Editing a nanobody against a Pseudooceanicola DUF6314 protein

The target was the DUF6314 domain-containing protein from Pseudooceanicola: MNLNDFEGIWALERQVSNAIGPDAVFAGHARFVQDEEGLILTEEGRMTIEGQVPMQGVRQYLWRQEGADIVVLFDDGRFFHRFHPDGTPEAGHDCAPDVYQVAYDFTAWPVWTARWQVVGPRKDYLMTSRYTRA

The starting nanobody, numbered sequentially like the target, was: EVQLQESGGGLVQAGGSLRLSCAASGSVDSNNKTGWYRQAPGKQREVVAVIVFFFQHVYVDSVKGRFTISRDNAKNTVYLQMNSLKPEDTAVYYCNVDPPEEGSSKEWGKGTLVTVSS

Here is the predicted structure of the unmutated complex.
């Protein structure tokens, strides 16, 4: 696959399994829209943190094609991670003292998943996201 | 332990804007939850906007589309941009980071007062 295969609207379901705080769920949509240099990913939906009222959740990333790889940037353009969009690629992002590690799974395209493990002095959670065509 | 100082409150007419700042005494990059809360007179303190789990920005419905939370890690500062302010937004605004979840008390600062006149 390449960057353009992601374009459009995806239904998004997300779960956070938190070892040191409340669990959370998110349901909504991921929208990949062309910009001048690739795609803007906007995720929007309802997030429920255990013990709290549901709230509107939003986040945004920039996705860019570099050769055979996809490069993901934060919305301010800083580098986040990169991966090859095929099979079960893994990537990481070090934000010392925290470590972010992702495993993607593209083997059931157009259904795909991202599994983020986040570990640090004040963080210990697993975040699993499932994307399906809307 | 990170110490926090809120600023930027004041009196503003309805429809106006304010930008609140939360200066931290140390790094907030490792925070699991960072954000803004408010308490109006006679009401319980409520969440307004927080950054949680993997940079997810979440907002209470009453501020949807009007408020934006952001963080500048180089400055150890969290911001709340408040646009299209309404009299109902009048409250003392507090920031907090990594609050305990299992019924532990949160340490709250003095906050910053926002008064929105009609």
């Amino acid at each position: 696959m390449n960057l353009n295969d992601f374009e459009g609207i995806w239904a998004l379901e997300r779960q956070v399994s938190n070892a040191i705080g409340p669990d959370a769920v998110f349901a909504g949509h991921a929208r990949f829209v062309q910009d001048e240099e690739g795609l803007i990913l906007t995720e929007e939906g309802r997030m429920t943190i255990e013990g709290q009222v549901p709230m509107q959740g939003v986040r945004q990333y920039l996705w860019r094609q570099e050769g055979a790889d996809i490069v993901v940037l934060f919305d301010d353009g800083r580098f986040f991670h990169r991966f090859h969009p095929d099979g079960t690629p893994e990537a990481g992002h070090d934000c010392a003292p925290d470590v972010y590690q992702v495993a993607y799974d593209f083997t059931a395209w157009p259904v795909w998943t991202a599994r983020w493990q986040v570990v640090g002095p004040r963080k210990d959670y697993l975040m699993t996201s499932r994307y399906t065509r809307a | 332990e990170v110490q926090l100082q809120e600023s930027g409150g004041g009196l503003v007419q309805a429809g106006g804007s304010l930008r609140l700042s939360c200066a931290a005494s140390g790094s907030v990059d490792s925070n699991n939850k960072t954000g803004w809360y408010r308490q109006a007179p006679g009401k319980q303190r409520e969440v307004v906007a927080v950054i949680v789990f993997f940079f997810q920005h979440v907002y209470v419905d009453s501020v949807k589309g009007r408020f934006t939370i952001s963080r500048d890690n180089a400055k150890n500062t969290v911001y709340l941009q408040m646009n299209s302010l309404k009299p109902e937004d009048t409250a003392v605004y507090y920031c907090n980071v990594d609050p305990p979840e299992e019924g532990s008390s949160k340490e709250w600062g003095k906050g910053t007062l926002v008064t929105v006149s009609s």

All structures and statements about binding here come from computation, not from experiment.

Round 1 changed the binder's CDR2 with Val52 to Leu, Phe53 to His and Tyr59 to His. Predicted binding after these edits was much weaker. Phe53 had lain against the target's Val16, Ala24, Met47, Ile49 and Tyr125, a largely hydrophobic patch, whereas the more polar His reached only Lys123 and Tyr125. Leu52 lost the target's Met47, and His59 its Val58. Lost hydrophobic contact was a plausible cause, and the starting design remained the reference.

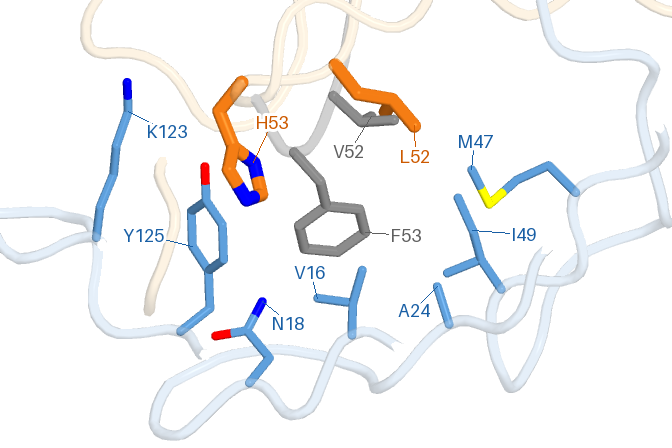
Phe53 to His and Val52 to Leu, with old side chains gray, new ones orange and target residues, including Val16, Met47, Ile49 and Tyr125, blue. Throughout, dashed lines are the polar contacts of just the one model drawn; the description keeps to bonds found in a majority of the models.

Round 2 tried Phe55 to Arg, Tyr59 to Asp and, in CDR3, Asp98 to Ser. The variant was predicted to lose a great deal of affinity. Phe55 had touched the target's Phe74 and Tyr100, Tyr59 its Val58, and Asp98 had formed a salt bridge with its Arg122. The variant could not be placed reliably, so its contacts were unknown.

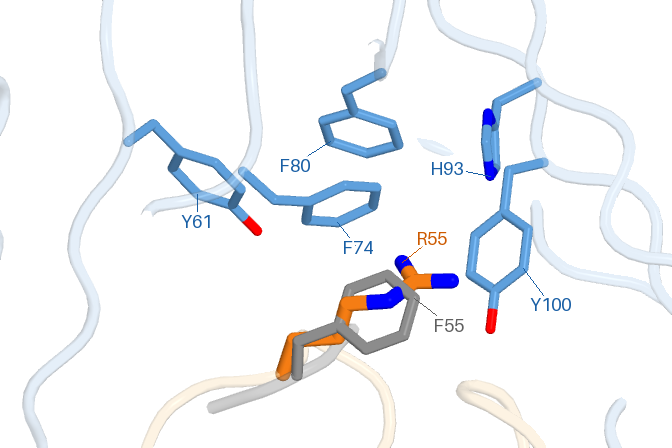
Phe55 to Arg near the target's Tyr61, Phe74 and Tyr100, with the variant laid onto the earlier pose.

Round 3 combined Asn32 to Asp in CDR1 with Phe53 to Leu and Val58 to His. This sequence bound the target far more loosely in the model, again without a trustworthy pose. The binder's Val58 had rested on the target's Met47 and Met55, which might suit a polar His poorly, but the effect could not be separated from those of the other edits.

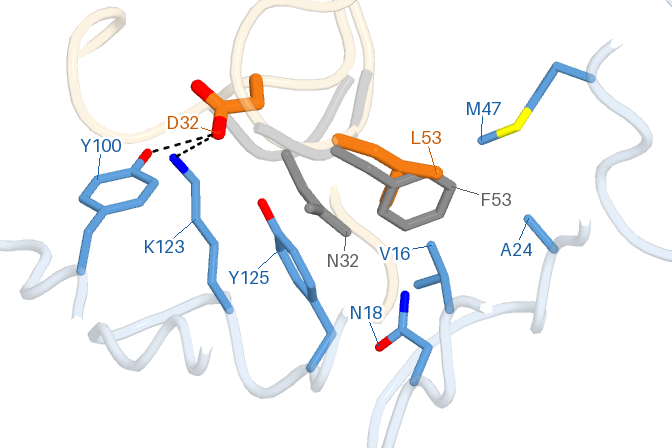
Phe53 to Leu and Asn32 to Asp, with the target's Val16, Met47, Lys123 and Tyr125.

Round 4 made His57 to Lys and Pro99 to Tyr. For predicted binding, the pair was beneficial. Lys57 gave up some contact with the target's Val58 but kept the backbone hydrogen bond to it. Pro99 had no steady partner, while Tyr99 reached the target's loop at Gly21 and Pro22, and the binder's Glu101 gained a hydrogen bond to the target's Gln52. Bringing more of CDR3 onto the target probably helped. This became the reference.

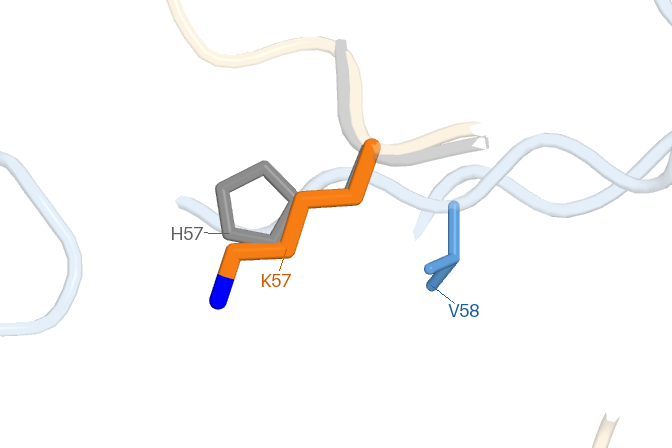
His57 to Lys beside the target's Val58.

Round 5 tested Ser30 to Gly, Asn32 to Gln and Tyr99 to Ala. The variant was expected to bind less avidly than the reference. Position 30 stayed peripheral, and Gln32 retained a hydrogen bond that Asn32 made in the reference to the target's Asn18. Ala99, however, no longer reached the target's Gly21 and Pro22, and the binder's Glu101 lost its bond to Gln52, suggesting a looser CDR3.

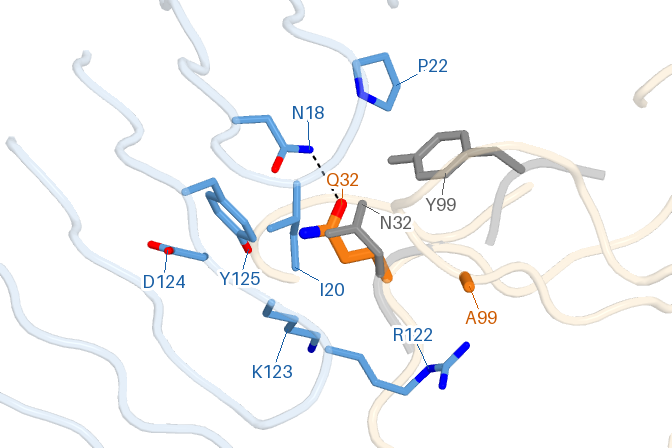
Asn32 to Gln and Tyr99 to Ala, with the target's Asn18, Pro22 and Arg122.

Round 6 brought Val58 to Leu, Pro100 to Phe and Glu101 to Asp. With these, modelled binding improved. Leu58 kept the target's Met47 and Met55 as partners. Where Pro100 had made no steady contact, Phe100 met the target's Gly21 and Pro22, and Tyr99 now lay against its Arg122. Asp101 replaced Asp98 as that arginine's salt-bridge partner, and the binder's Asn32 bonded to its backbone. This fuller engagement of Arg122 may have contributed. All three edits entered the reference.

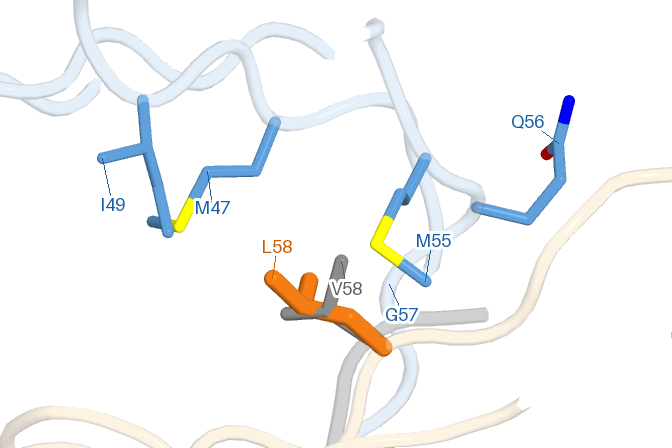
Val58 to Leu among the target's Met47, Ile49 and Met55.

Round 7 introduced Thr34 to Val, Phe53 to Gly and Phe54 to Arg. Computed binding afterwards was far weaker, and the pose shifted. Position 34 had no steady contact either way, but Gly53 abandoned the hydrophobic patch. Phe54 had sat among the target's Arg59, Phe80, Tyr100, Trp116 and Met127, whereas Arg54 ended up beside the like charge of its Arg78. Removing both rings at once probably unseated CDR2.

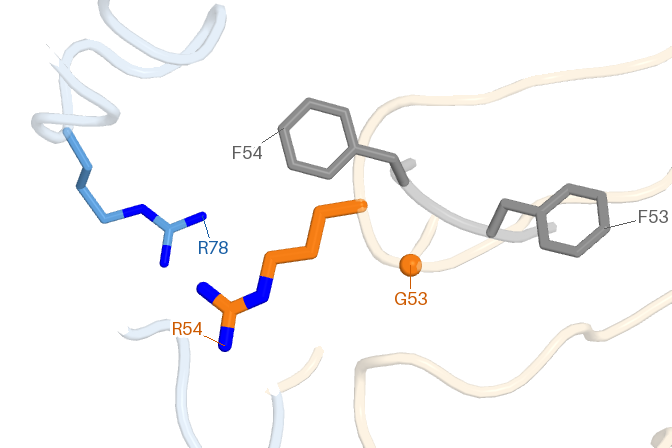
Phe54 to Arg and Phe53 to Gly with the target's Arg78, the old binder laid onto the new pose.

Round 8 made Phe54 to Leu and Leu58 to Ile. The variant kept roughly its predicted affinity. Leu54 preserved the backbone hydrogen bonds to the target's Arg59 and Tyr125 and still touched its Tyr100, Trp116 and Met127, while Ile58 stayed on its two methionines. Position 54 apparently did not need a ring. The reference was unchanged.

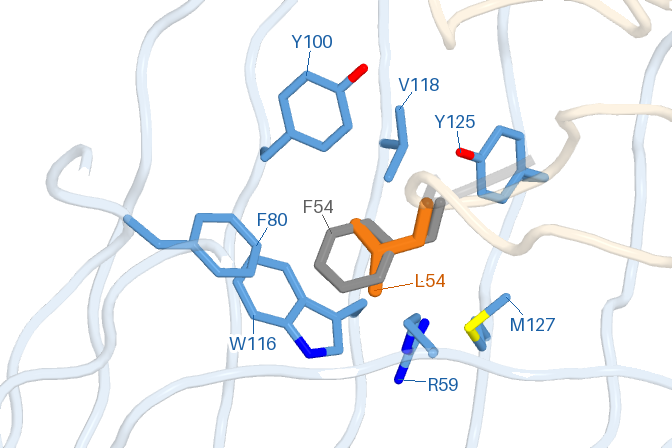
Phe54 to Leu, with the target's Arg59, Tyr100, Trp116 and Met127.

Round 9 tried Phe54 to Lys, Phe55 to Asn and Asp98 to Glu. The resulting sequence was predicted to bind more tightly. Lys54 left most of the old Phe54 contacts and took over the target's Phe74 and Tyr100 from Phe55, perhaps through its long aliphatic stem. Asn55 settled against the target's Arg59, Tyr61 and Phe74, with a hydrogen bond to Tyr61. Position 98 had no steady partner before or after. With so much aromatic contact lost, the contacts only partly explained the gain. This became the reference.

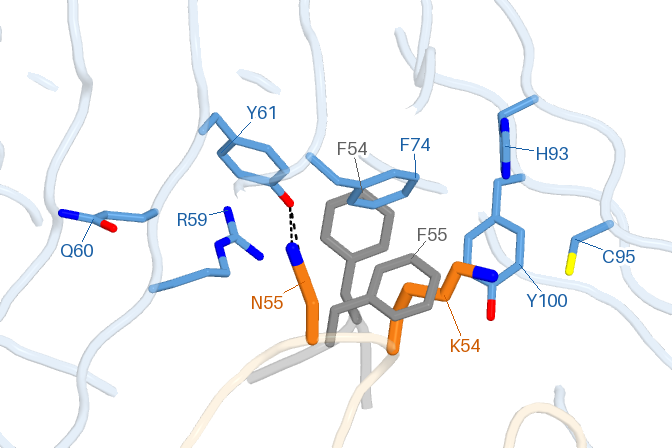
Phe54 to Lys and Phe55 to Asn, with the target's Arg59, Tyr61, Phe74 and Tyr100.

Round 10 paired Phe53 to Leu with Tyr99 to Trp. For computed binding, these edits were about neutral, and they were not kept. Leu53 lost the target's Ala24 and Met127 but held its Val16, Met47 and Tyr125, and Trp99 lay against its Arg122 as Tyr had. Leu therefore seemed adequate here, making it a less likely sole cause of the loss in round 3.

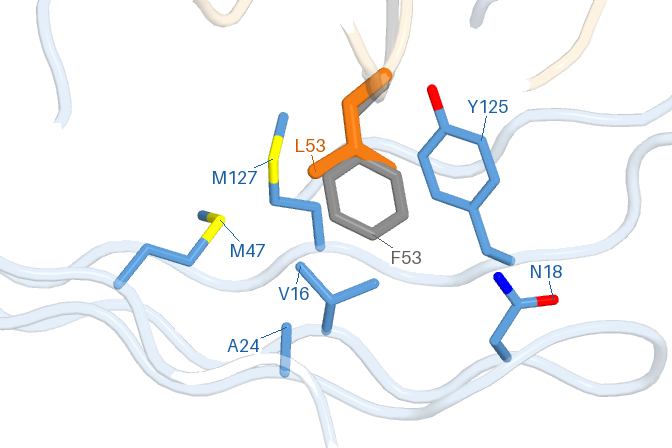
Phe53 to Leu, with the target's Val16, Ala24, Met47 and Tyr125.

Round 11 tested Asn32 to Ser, Lys57 to Pro and Tyr99 to Phe. The variant was predicted to bind less avidly than the reference. Pro57, which has no amide hydrogen, lost the backbone pairing with the target's Val58, and the binder's nearby Asn55 lost much of its packing. Ser32 dropped the bond to the target's Arg122 backbone, and Phe99 only grazed that residue. Any of these could have mattered.

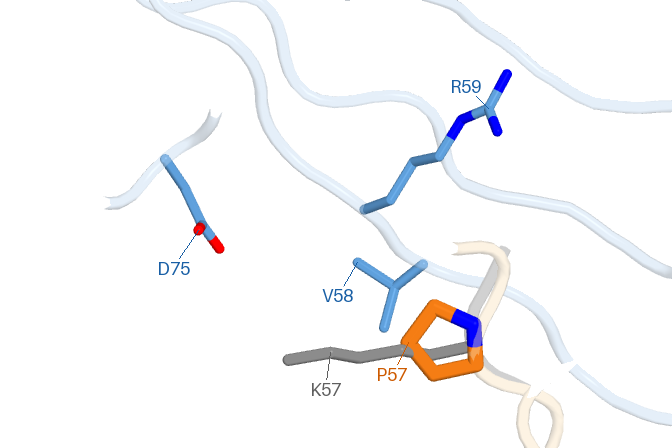
Lys57 to Pro, with the target's Val58, Arg59 and Asp75.

Round 12 combined Lys33 to Gly, Phe53 to Tyr and Leu58 to Phe. Modelled binding suffered badly, and the pose moved. Gly33 lost the hydrogen bond to the target's Gln52. Tyr53 left the hydrophobic patch for the target's Phe74 and Cys95, possibly because its hydroxyl fitted the original site poorly. Phe58 still touched both methionines.

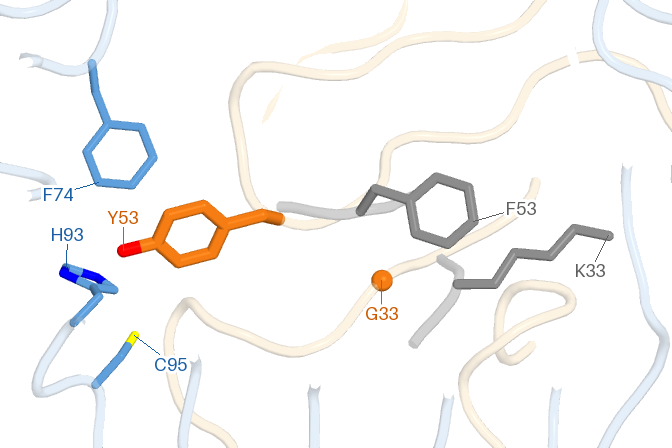
Phe53 to Tyr and Lys33 to Gly, with the target's Phe74, His93 and Cys95 and the old binder laid onto the new pose.

Round 13 made Phe53 to Gly and Lys57 to Leu. Binding after this pair was predicted to be weaker. Leu57 maintained the backbone bond to the target's Val58, but Gly53 made no steady contact, and CDR1 lost its bonds to the target's Arg122 and Lys123. The emptied hydrophobic patch was the likelier cause.

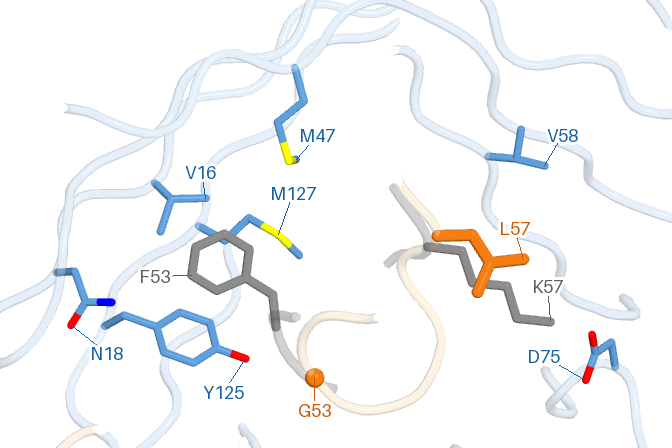
Phe53 to Gly and Lys57 to Leu, with the target's Val16, Met47, Val58 and Tyr125.

Round 14 introduced Tyr99 to Arg and Phe100 to Leu. The variant about held its modelled affinity and was not adopted. Arg99 lay against the target's Arg122 despite their like charges, while Leu100 only brushed the loop where Phe100 had met Gly21 and Pro22. Neither ring appeared essential, and the contacts did not explain why the charge was tolerated.

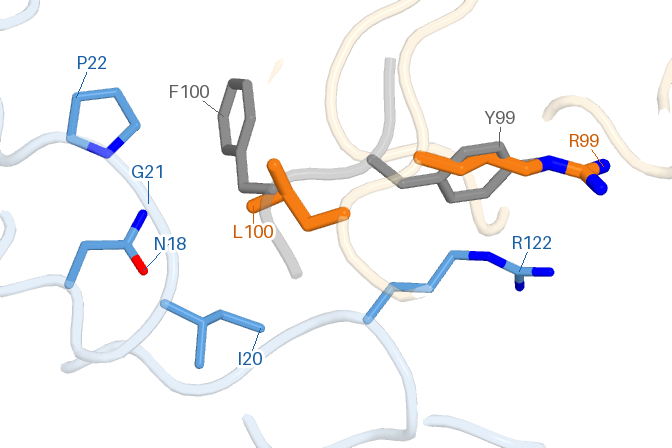
Phe100 to Leu and Tyr99 to Arg, with the target's Gly21, Pro22 and Arg122.

Round 15 tried Asn55 to Phe, Tyr59 to Gln and Asp101 to Arg. This sequence was computed to bind more loosely. Phe55 touched the target's Phe74 and Phe80 but lacked the bond to its Tyr61, and the binder's Lys54 lost contact with Phe74. Gln59 kept its backbone pairing but no longer touched the target's Val58. Arg101 reversed the charge and lost the salt bridge to the target's Arg122. Each was a plausible cost.

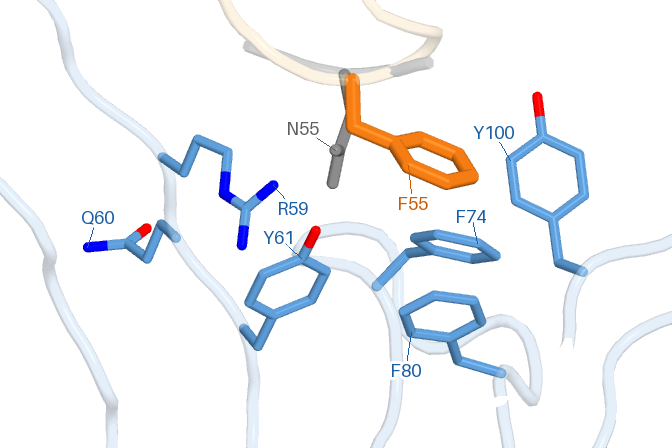
Asn55 to Phe, with the target's Tyr61, Phe74 and Phe80.

The best design overall came from round 9 and carried the edits of rounds 4, 6 and 9. It had a confidently modelled interface and was predicted to bind far better than the start.

Its sequence was: EVQLQESGGGLVQAGGSLRLSCAASGSVDSNNKTGWYRQAPGKQREVVAVIVFKNQKLYVDSVKGRFTISRDNAKNTVYLQMNSLKPEDTAVYYCNVEYFDEGSSKEWGKGTLVTVSS

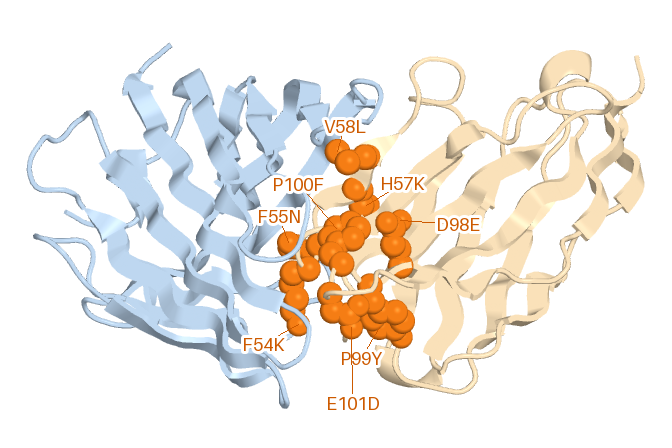
The final complex, with the target pale blue, the binder pale orange and side chains that differ from the start as orange spheres.

Although no edit was tested alone, the predictions favored an interface carried by CDR2. Binder position 53 did best with Phe or Leu on the target's Val16, Met47 and Tyr125, and position 58 with Leu or Ile on its Met47 and Met55. Positions 57 and 59 supplied backbone pairing to the target's Val58 and Gln56, with Tyr preferred at 59. Lys54 and Asn55 together suited the region around the target's Tyr61, Phe74 and Tyr100.

The predictions also favored surrounding the target's Arg122 with the binder's Asn32, an acidic Asp101 and a large side chain at 99, while keeping Lys33 bonded to the target's Gln52. Choices to avoid, judging from the designs predicted to bind worse, included Gly, His or Tyr at 53, Pro at 57, Arg at 54, 55 or 101, and replacement of Asn32 or Tyr59.